# A helical minibinder against a Klebsiella fimbrial chaperone

The target, a fimbrial biogenesis chaperone from Klebsiella pneumoniae: MPVNHAKELSWSRSGNQVIVKNPSPFYINFMFIKVNGQSLIMKDKNFVAPFSSASYALPSTNGGKVEWKIINDMGGQSDLYQSSL

The starting binder, 63 residues long: SRKERLIQRLQAAIKALRSLKRQQAREEKNGKSTKKARRFLRAEIKRIQSMITRLMIQLIKID

Co-folded model of the target and the binder:
């Protein structure tokens, strides 16, 4: 029974970075992360390990909306997630 | 289109596999990973490899 834990991610801002926390026991692999419509540069950090955090440079210092899409086994178009920063 | 969406998923999965294997190599080199962390990473690499195989088969069926 695959369960999608992408909506359990929490996002916060720390200075010029956005921080994602993964409280789940599963890897989360990103297709993209966008802040205020602009994609973040992930390079080889396009995942968050179980019980771990990752950080990315913010394209802007303003608060905003984070959107993310993950790679999952279930497919479908409704795996876009969003939250406020 | 369906074909374009499958290609995008395949490309993302290949990129994810590459990134996870780089992480595995880093952990082996620095020796600081726990047994639990190594187990999680191996399982995820296996899952992504299986996903890539399934996506490739689906693309062949469309062509």
């Amino acid at each position: 029974m695959p369960v999608n834990h992408a909506k359990e991610l929490s996002w916060s801002r720390s200075g010029n970075q956005v921080i994602v926390k993964n409280p789940s026991p599963f890897y989360i692999n990103f297709m993209f992360i966008k802040v205020n419509g602009q994609s973040l540069i992930m390079k080889d950090k396009n995942f968050v390990a179980p019980f771990s955090s990752a950080s990315y440079a913010l394209p802007s210092t303003n608060g905003g909306k984070v959107e993310w899409k993950i790679i999952n086994d279930m497919g479908g178009q409704s795996d876009l997630y969003q939250s406020s920063l | 289109s369906r074909k374009e969406r499958l290609i995008q998923r395949l490309q993302a999965a290949i990129k994810a596999l590459r990134s996870l294997k780089r992480q595995q190599a880093r952990e082996e080199k620095n020796g600081k990973s726990t047994k639990k962390a190594r187990r999680f990473l191996r399982a995820e690499i296996k899952r992504i490899q299986s996903m890539i195989t399934r996506l490739m088969i689906q693309l062949i069926k469309i062509d």

The site consists mostly of target loops. It offers aromatic rings (Tyr27, Phe47), polar amides (Asn29, Asn46), acidic groups (Asp44, Asp73) and a patch around Ile71 and Gly75. The binder lays two helices across this surface.

The structures and binding effects described here, however plausible, are computed rather than measured. Each mutant carries an edit to the binder and is compared with the reference, the best design so far, which is initially the starting sequence.

## Around the target's aromatic rings and Asp44

Once L20F is made, the predicted interaction with the target weakens. Leu20, on binder helix 1, rests against target Tyr27 and Phe47. Phenylalanine keeps both and reaches target Asn29, but binder Ala16 loses Asn29 and binder Leu41 loses Tyr27. The larger ring probably gains its contact at its neighbours' expense.

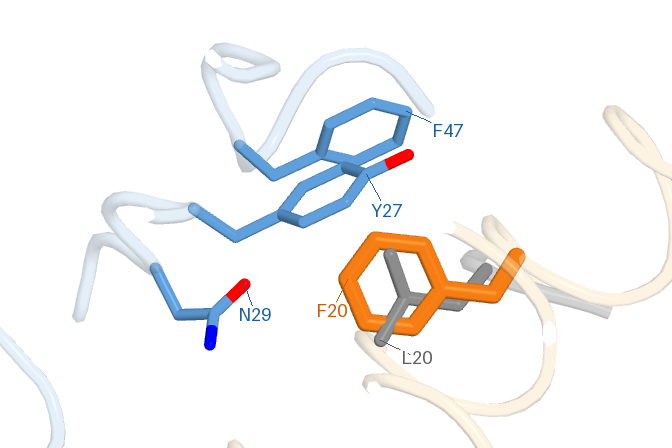
L20F beside target Tyr27, Asn29 and Phe47, with the old side chain in gray, the new one in orange and target residues in blue. In every panel, a dashed line is a polar contact in that particular model; only those that persist from model to model count as bonds in the text.

The R22H change seems to do nothing to predicted binding. Arg22 on helix 1 only grazes target Asp44, and histidine does likewise, so there is apparently little to lose.

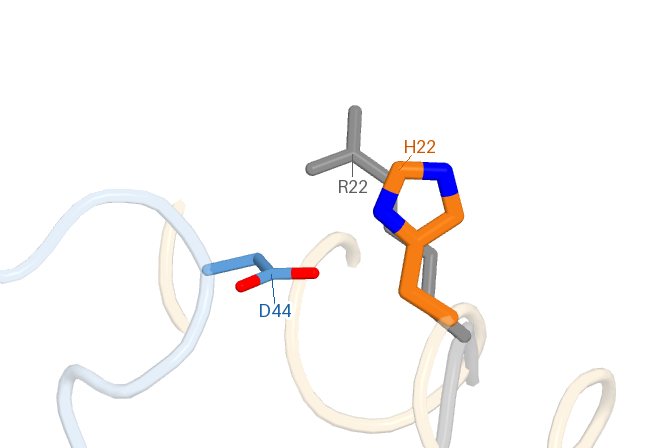
R22H beside target Asp44.

With I48H, modelled binding goes down sharply. Ile48 on binder helix 2 just brushes target Asn29, yet the mutant cannot be placed reliably on the target. So slight a contact does not explain the loss; perhaps isoleucine supports the packing between the binder's helices.

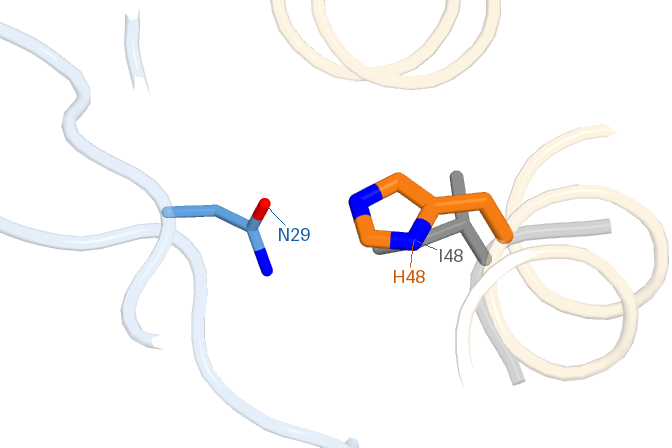
I48H beside target Asn29.

Computationally, the S19Q mutant binds less well than the reference. Ser19 on helix 1 fits against target Asp44 and Phe47 and hydrogen-bonds to target Asn46. Glutamine retains only Phe47, and the salt bridge from binder Arg26 to target Asp44 also disappears. Though polar, glutamine is probably too long to bond where serine does.

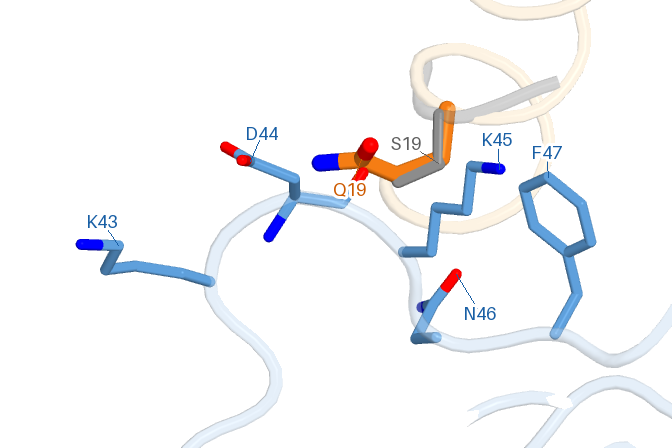
S19Q with the target loop from Lys43 to Phe47.

My read on R22I is that it probably makes no real difference to predicted affinity. Isoleucine sits more fully against target Asp44 than arginine does, but a hydrocarbon presumably gains little beside a carboxylate.

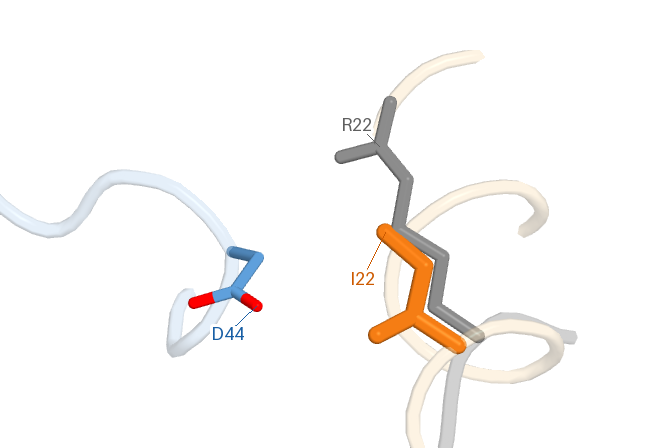
R22I beside target Asp44.

## Polar contacts on both helices

Once R47I is made, the modelled interaction is severely undermined. Arg47 on helix 2 forms a salt bridge with target Asp73, which uncharged isoleucine cannot supply. No dependable bound arrangement emerges, suggesting that the charge pair helps position the helix.

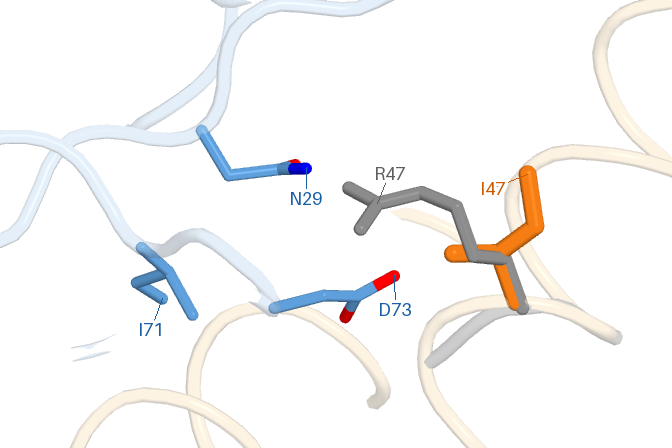
R47I laid onto the reference pose, with target Asn29, Ile71 and Asp73.

The S19I change seems to hurt predicted binding. Isoleucine stays against target Asp44 and Phe47 but has no hydroxyl for target Asn46. Binder Arg22 takes over the Asp44 salt bridge from binder Arg26, and binder Ala16 leaves target Asn29. As with glutamine, added bulk and a missing hydrogen bond are the likely causes.

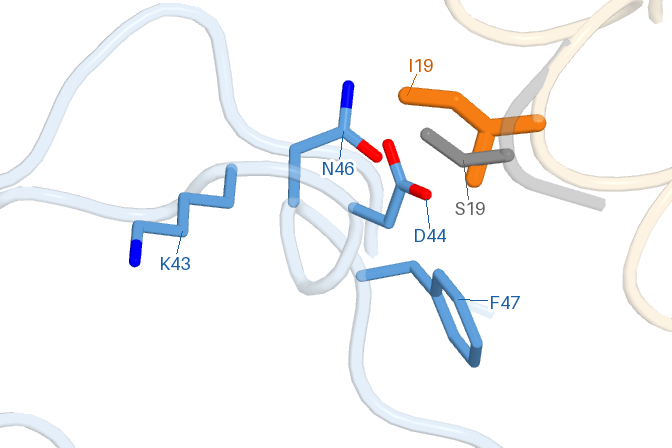
S19I among target Lys43, Asp44, Asn46 and Phe47.

What happens with E44V is that computed binding drops steeply. Glu44 on helix 2 lies against target Tyr27 and hydrogen-bonds to target Asn29, whereas the valine mutant has no well-defined placement. Lost contacts could be responsible, as could the shape of valine, which branches close to the backbone.

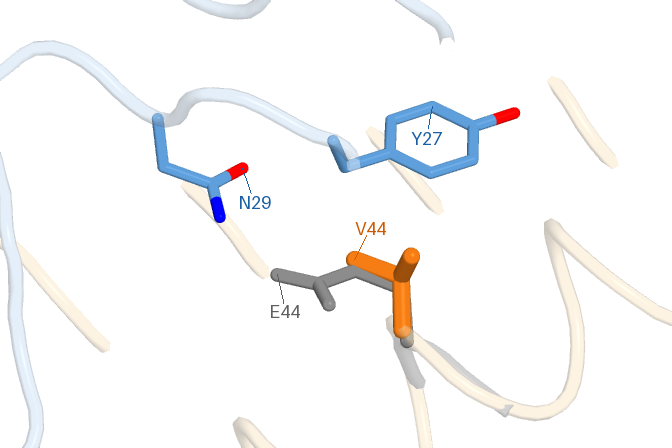
E44V laid onto the reference pose, with target Tyr27 and Asn29.

Computationally, the R47S mutant binds far less well than the reference. Serine cannot reproduce the salt bridge to target Asp73, and the binder's position again becomes uncertain. A small polar residue fails here just as a hydrophobic one does, which points to arginine's charge and reach.

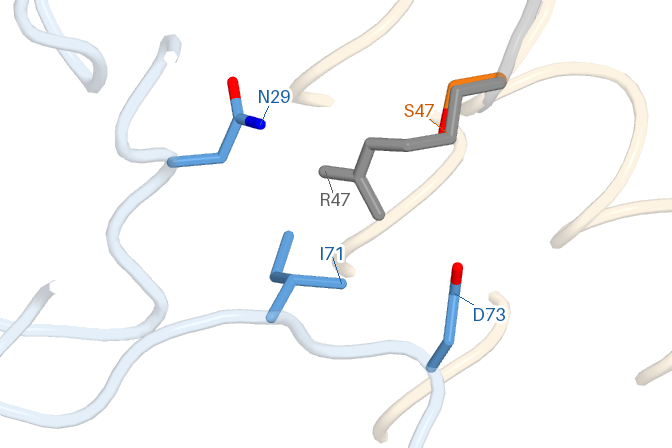
R47S laid onto the reference pose, with target Asn29, Ile71 and Asp73.

I read E44A as a probable gain in predicted affinity. Alanine gives up the hydrogen bond to target Asn29 but stays against target Tyr27, while binder Phe40 gains contact with target Pro25 and Tyr27. The bond is therefore dispensable in the model. A small, helix-favoring residue may let helix 2 settle against the target in a way that branched valine does not. E44A is carried forward into the reference.

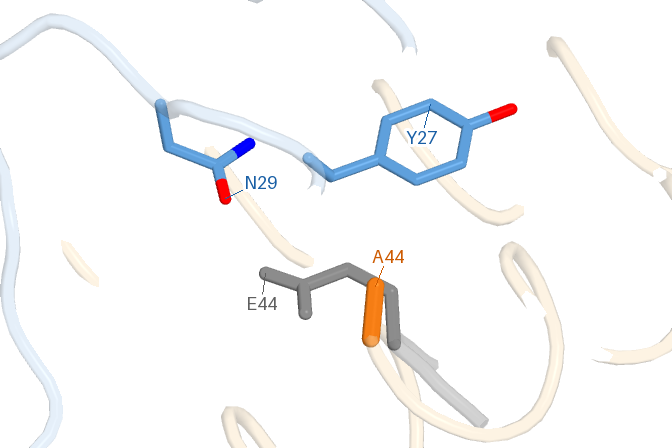
E44A beside target Tyr27 and Asn29.

## Along binder helix 1

Once A13L is added, the predicted interaction strengthens. Binder Ala13 scarcely reaches target Ile71, while leucine covers both Ile71 and Gly75. Binder Ala12 and Met51 lose their own contacts with Ile71. Farther along, binder Arg22 meets target Asp44, and binder Arg26 comes against target Lys45 despite their like charges. The gain plausibly comes from leucine burying nonpolar surface, helped by the close approach that glycine allows. The reference now carries E44A and A13L.

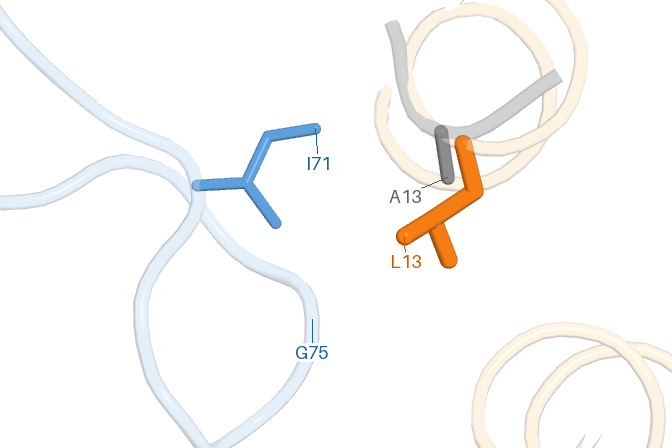
A13L beside target Ile71 and Gly75.

The R26W change seems to hurt badly in the prediction. Binder Arg26 pairs with target Asp44 while lying close to target Lys45. Tryptophan removes the possible repulsion but also the salt bridge, and no convincing complex is found. The lost attraction, the bulky ring or both may be responsible.

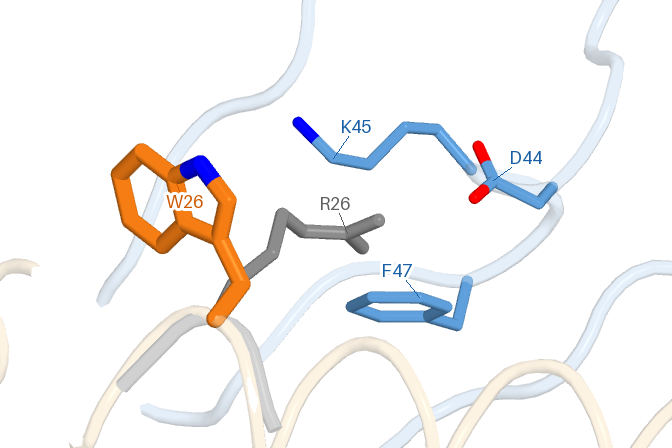
R26W laid onto the reference pose, with target Asp44, Lys45 and Phe47.

With S19P, expected binding falls a long way. The mutant has no trustworthy placement from which to read contacts. Proline lacks the hydroxyl that serine offers target Asn46, and it also interrupts a helix's backbone hydrogen bonding, which may be why it fares worse than glutamine or isoleucine.

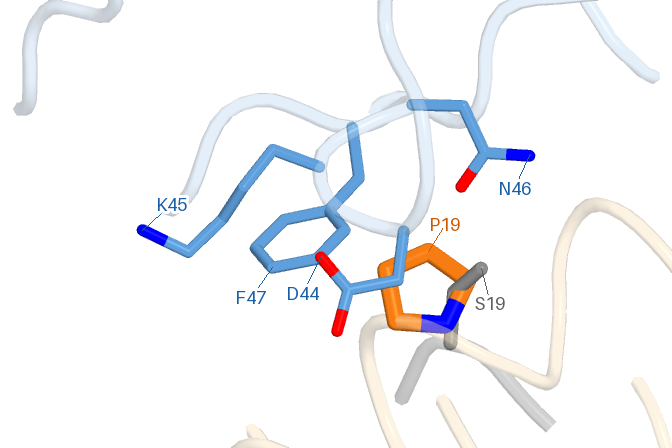
S19P laid onto the reference pose, with target Asp44, Lys45, Asn46 and Phe47.

## Around target Ile71

Computationally, the A12V mutant binds comparably to the reference. Binder Ala12 now touches target Met31, on a strand, and valine adds target Ile71. Meanwhile binder Ala16 loses target Asn29, and binder Arg26 no longer rests against target Lys45. These shifts may cancel, and alanine stays.

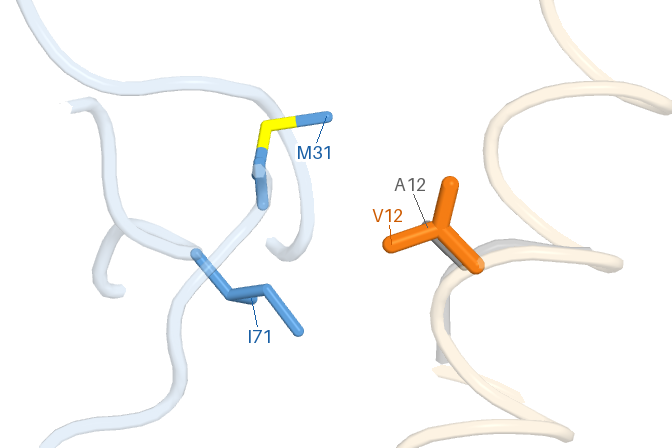
A12V beside target Met31 and Ile71.

My read on M51L is that modelled affinity is probably unchanged. Met51 on helix 2 lies against target Asp73 and Gly75, and leucine against target Met74 and Gly75. Either nonpolar side chain appears to serve, and the reference keeps methionine.

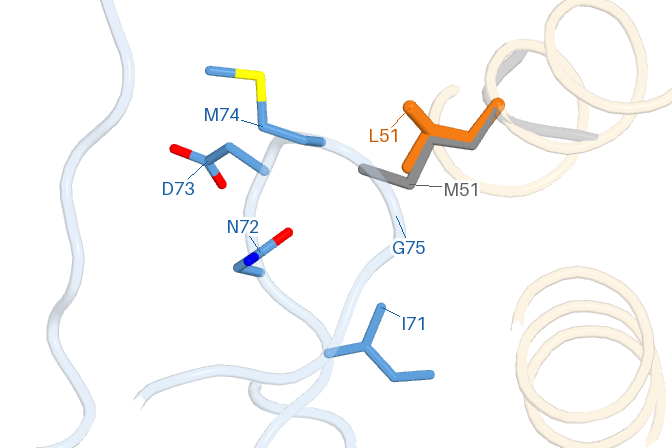
M51L with the target loop from Ile71 to Gly75.

## Around target Tyr27

Once L41V is made, the computed interaction is greatly weakened. Leu41 on helix 2 presses against target Tyr27, and with valine no reliable binding mode appears. Valine is shorter and less suited to a helix, so it may miss the ring or unsettle the backbone.

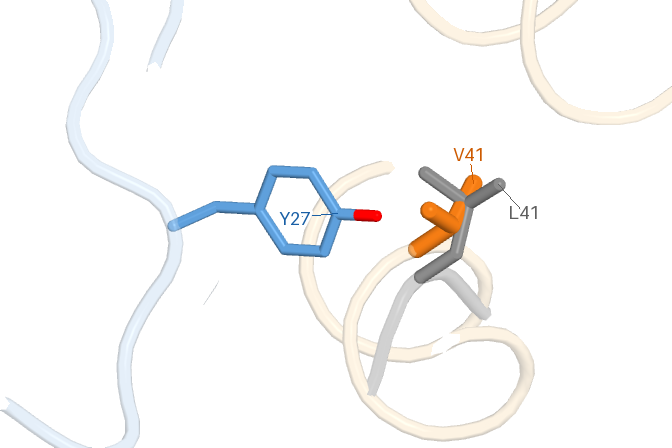
L41V laid onto the reference pose, with target Tyr27.

The E27G change seems to do serious harm to predicted binding. Glu27 on binder helix 1 only skims target Tyr27, so its contacts do not explain why the mutant cannot be positioned with any certainty. Glycine's flexibility may loosen the helix next to binder Arg26.

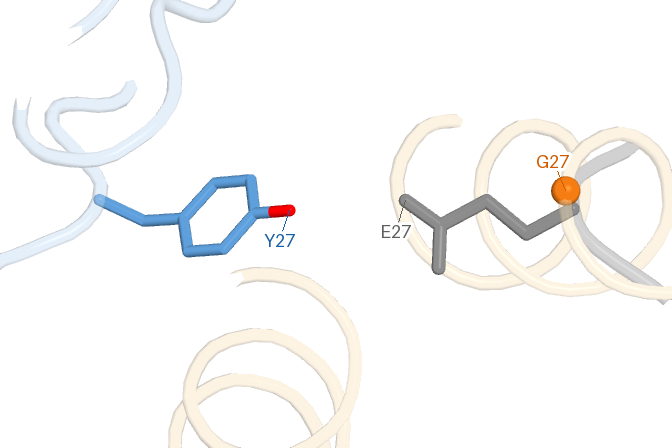
E27G laid onto the reference pose, with target Tyr27.

## The interface as a whole

The best design carries A13L and E44A. It has a confidently modelled interface and is predicted to bind far better than the starting binder.

Its sequence: SRKERLIQRLQALIKALRSLKRQQAREEKNGKSTKKARRFLRAAIKRIQSMITRLMIQLIKID

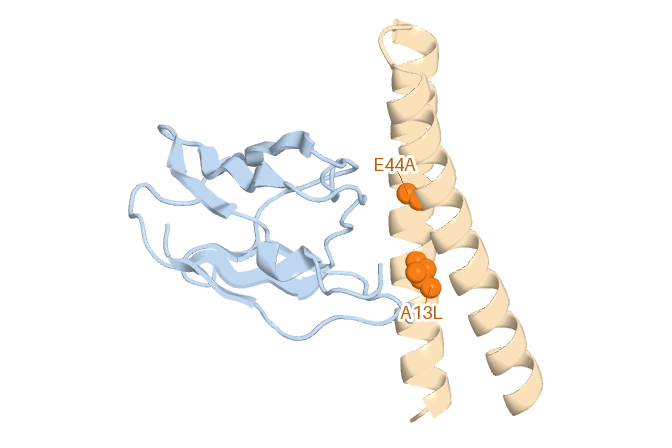
The final complex, with the target in pale blue, the binder in pale orange and the side chains changed by A13L and E44A as orange spheres.

The predictions favor nonpolar cover for the target's rings and its Ile71 patch. Binder Leu20, Phe40, Leu41 and a small Ala44 gather around target Tyr27, with Leu20 also meeting target Phe47, while binder Leu13 reaches target Ile71 and Gly75.

Among polar residues, they favor a compact serine at binder position 19 for target Asn46, and arginine at 26 for target Asp44. They also favor keeping binder Arg47, although it is tested only in the starting design and its salt bridge to target Asp73 is not among the final contacts. Binder positions 12, 22 and 51 tolerate the substitutions tried.

The predictions discourage extra bulk at binder positions 19 and 20, valine at 41 or 44, and uncharged replacements at 26 or 47. They also discourage proline at 19, glycine at 27 and histidine at 48, possibly because the helices that present the interface must themselves stay well formed.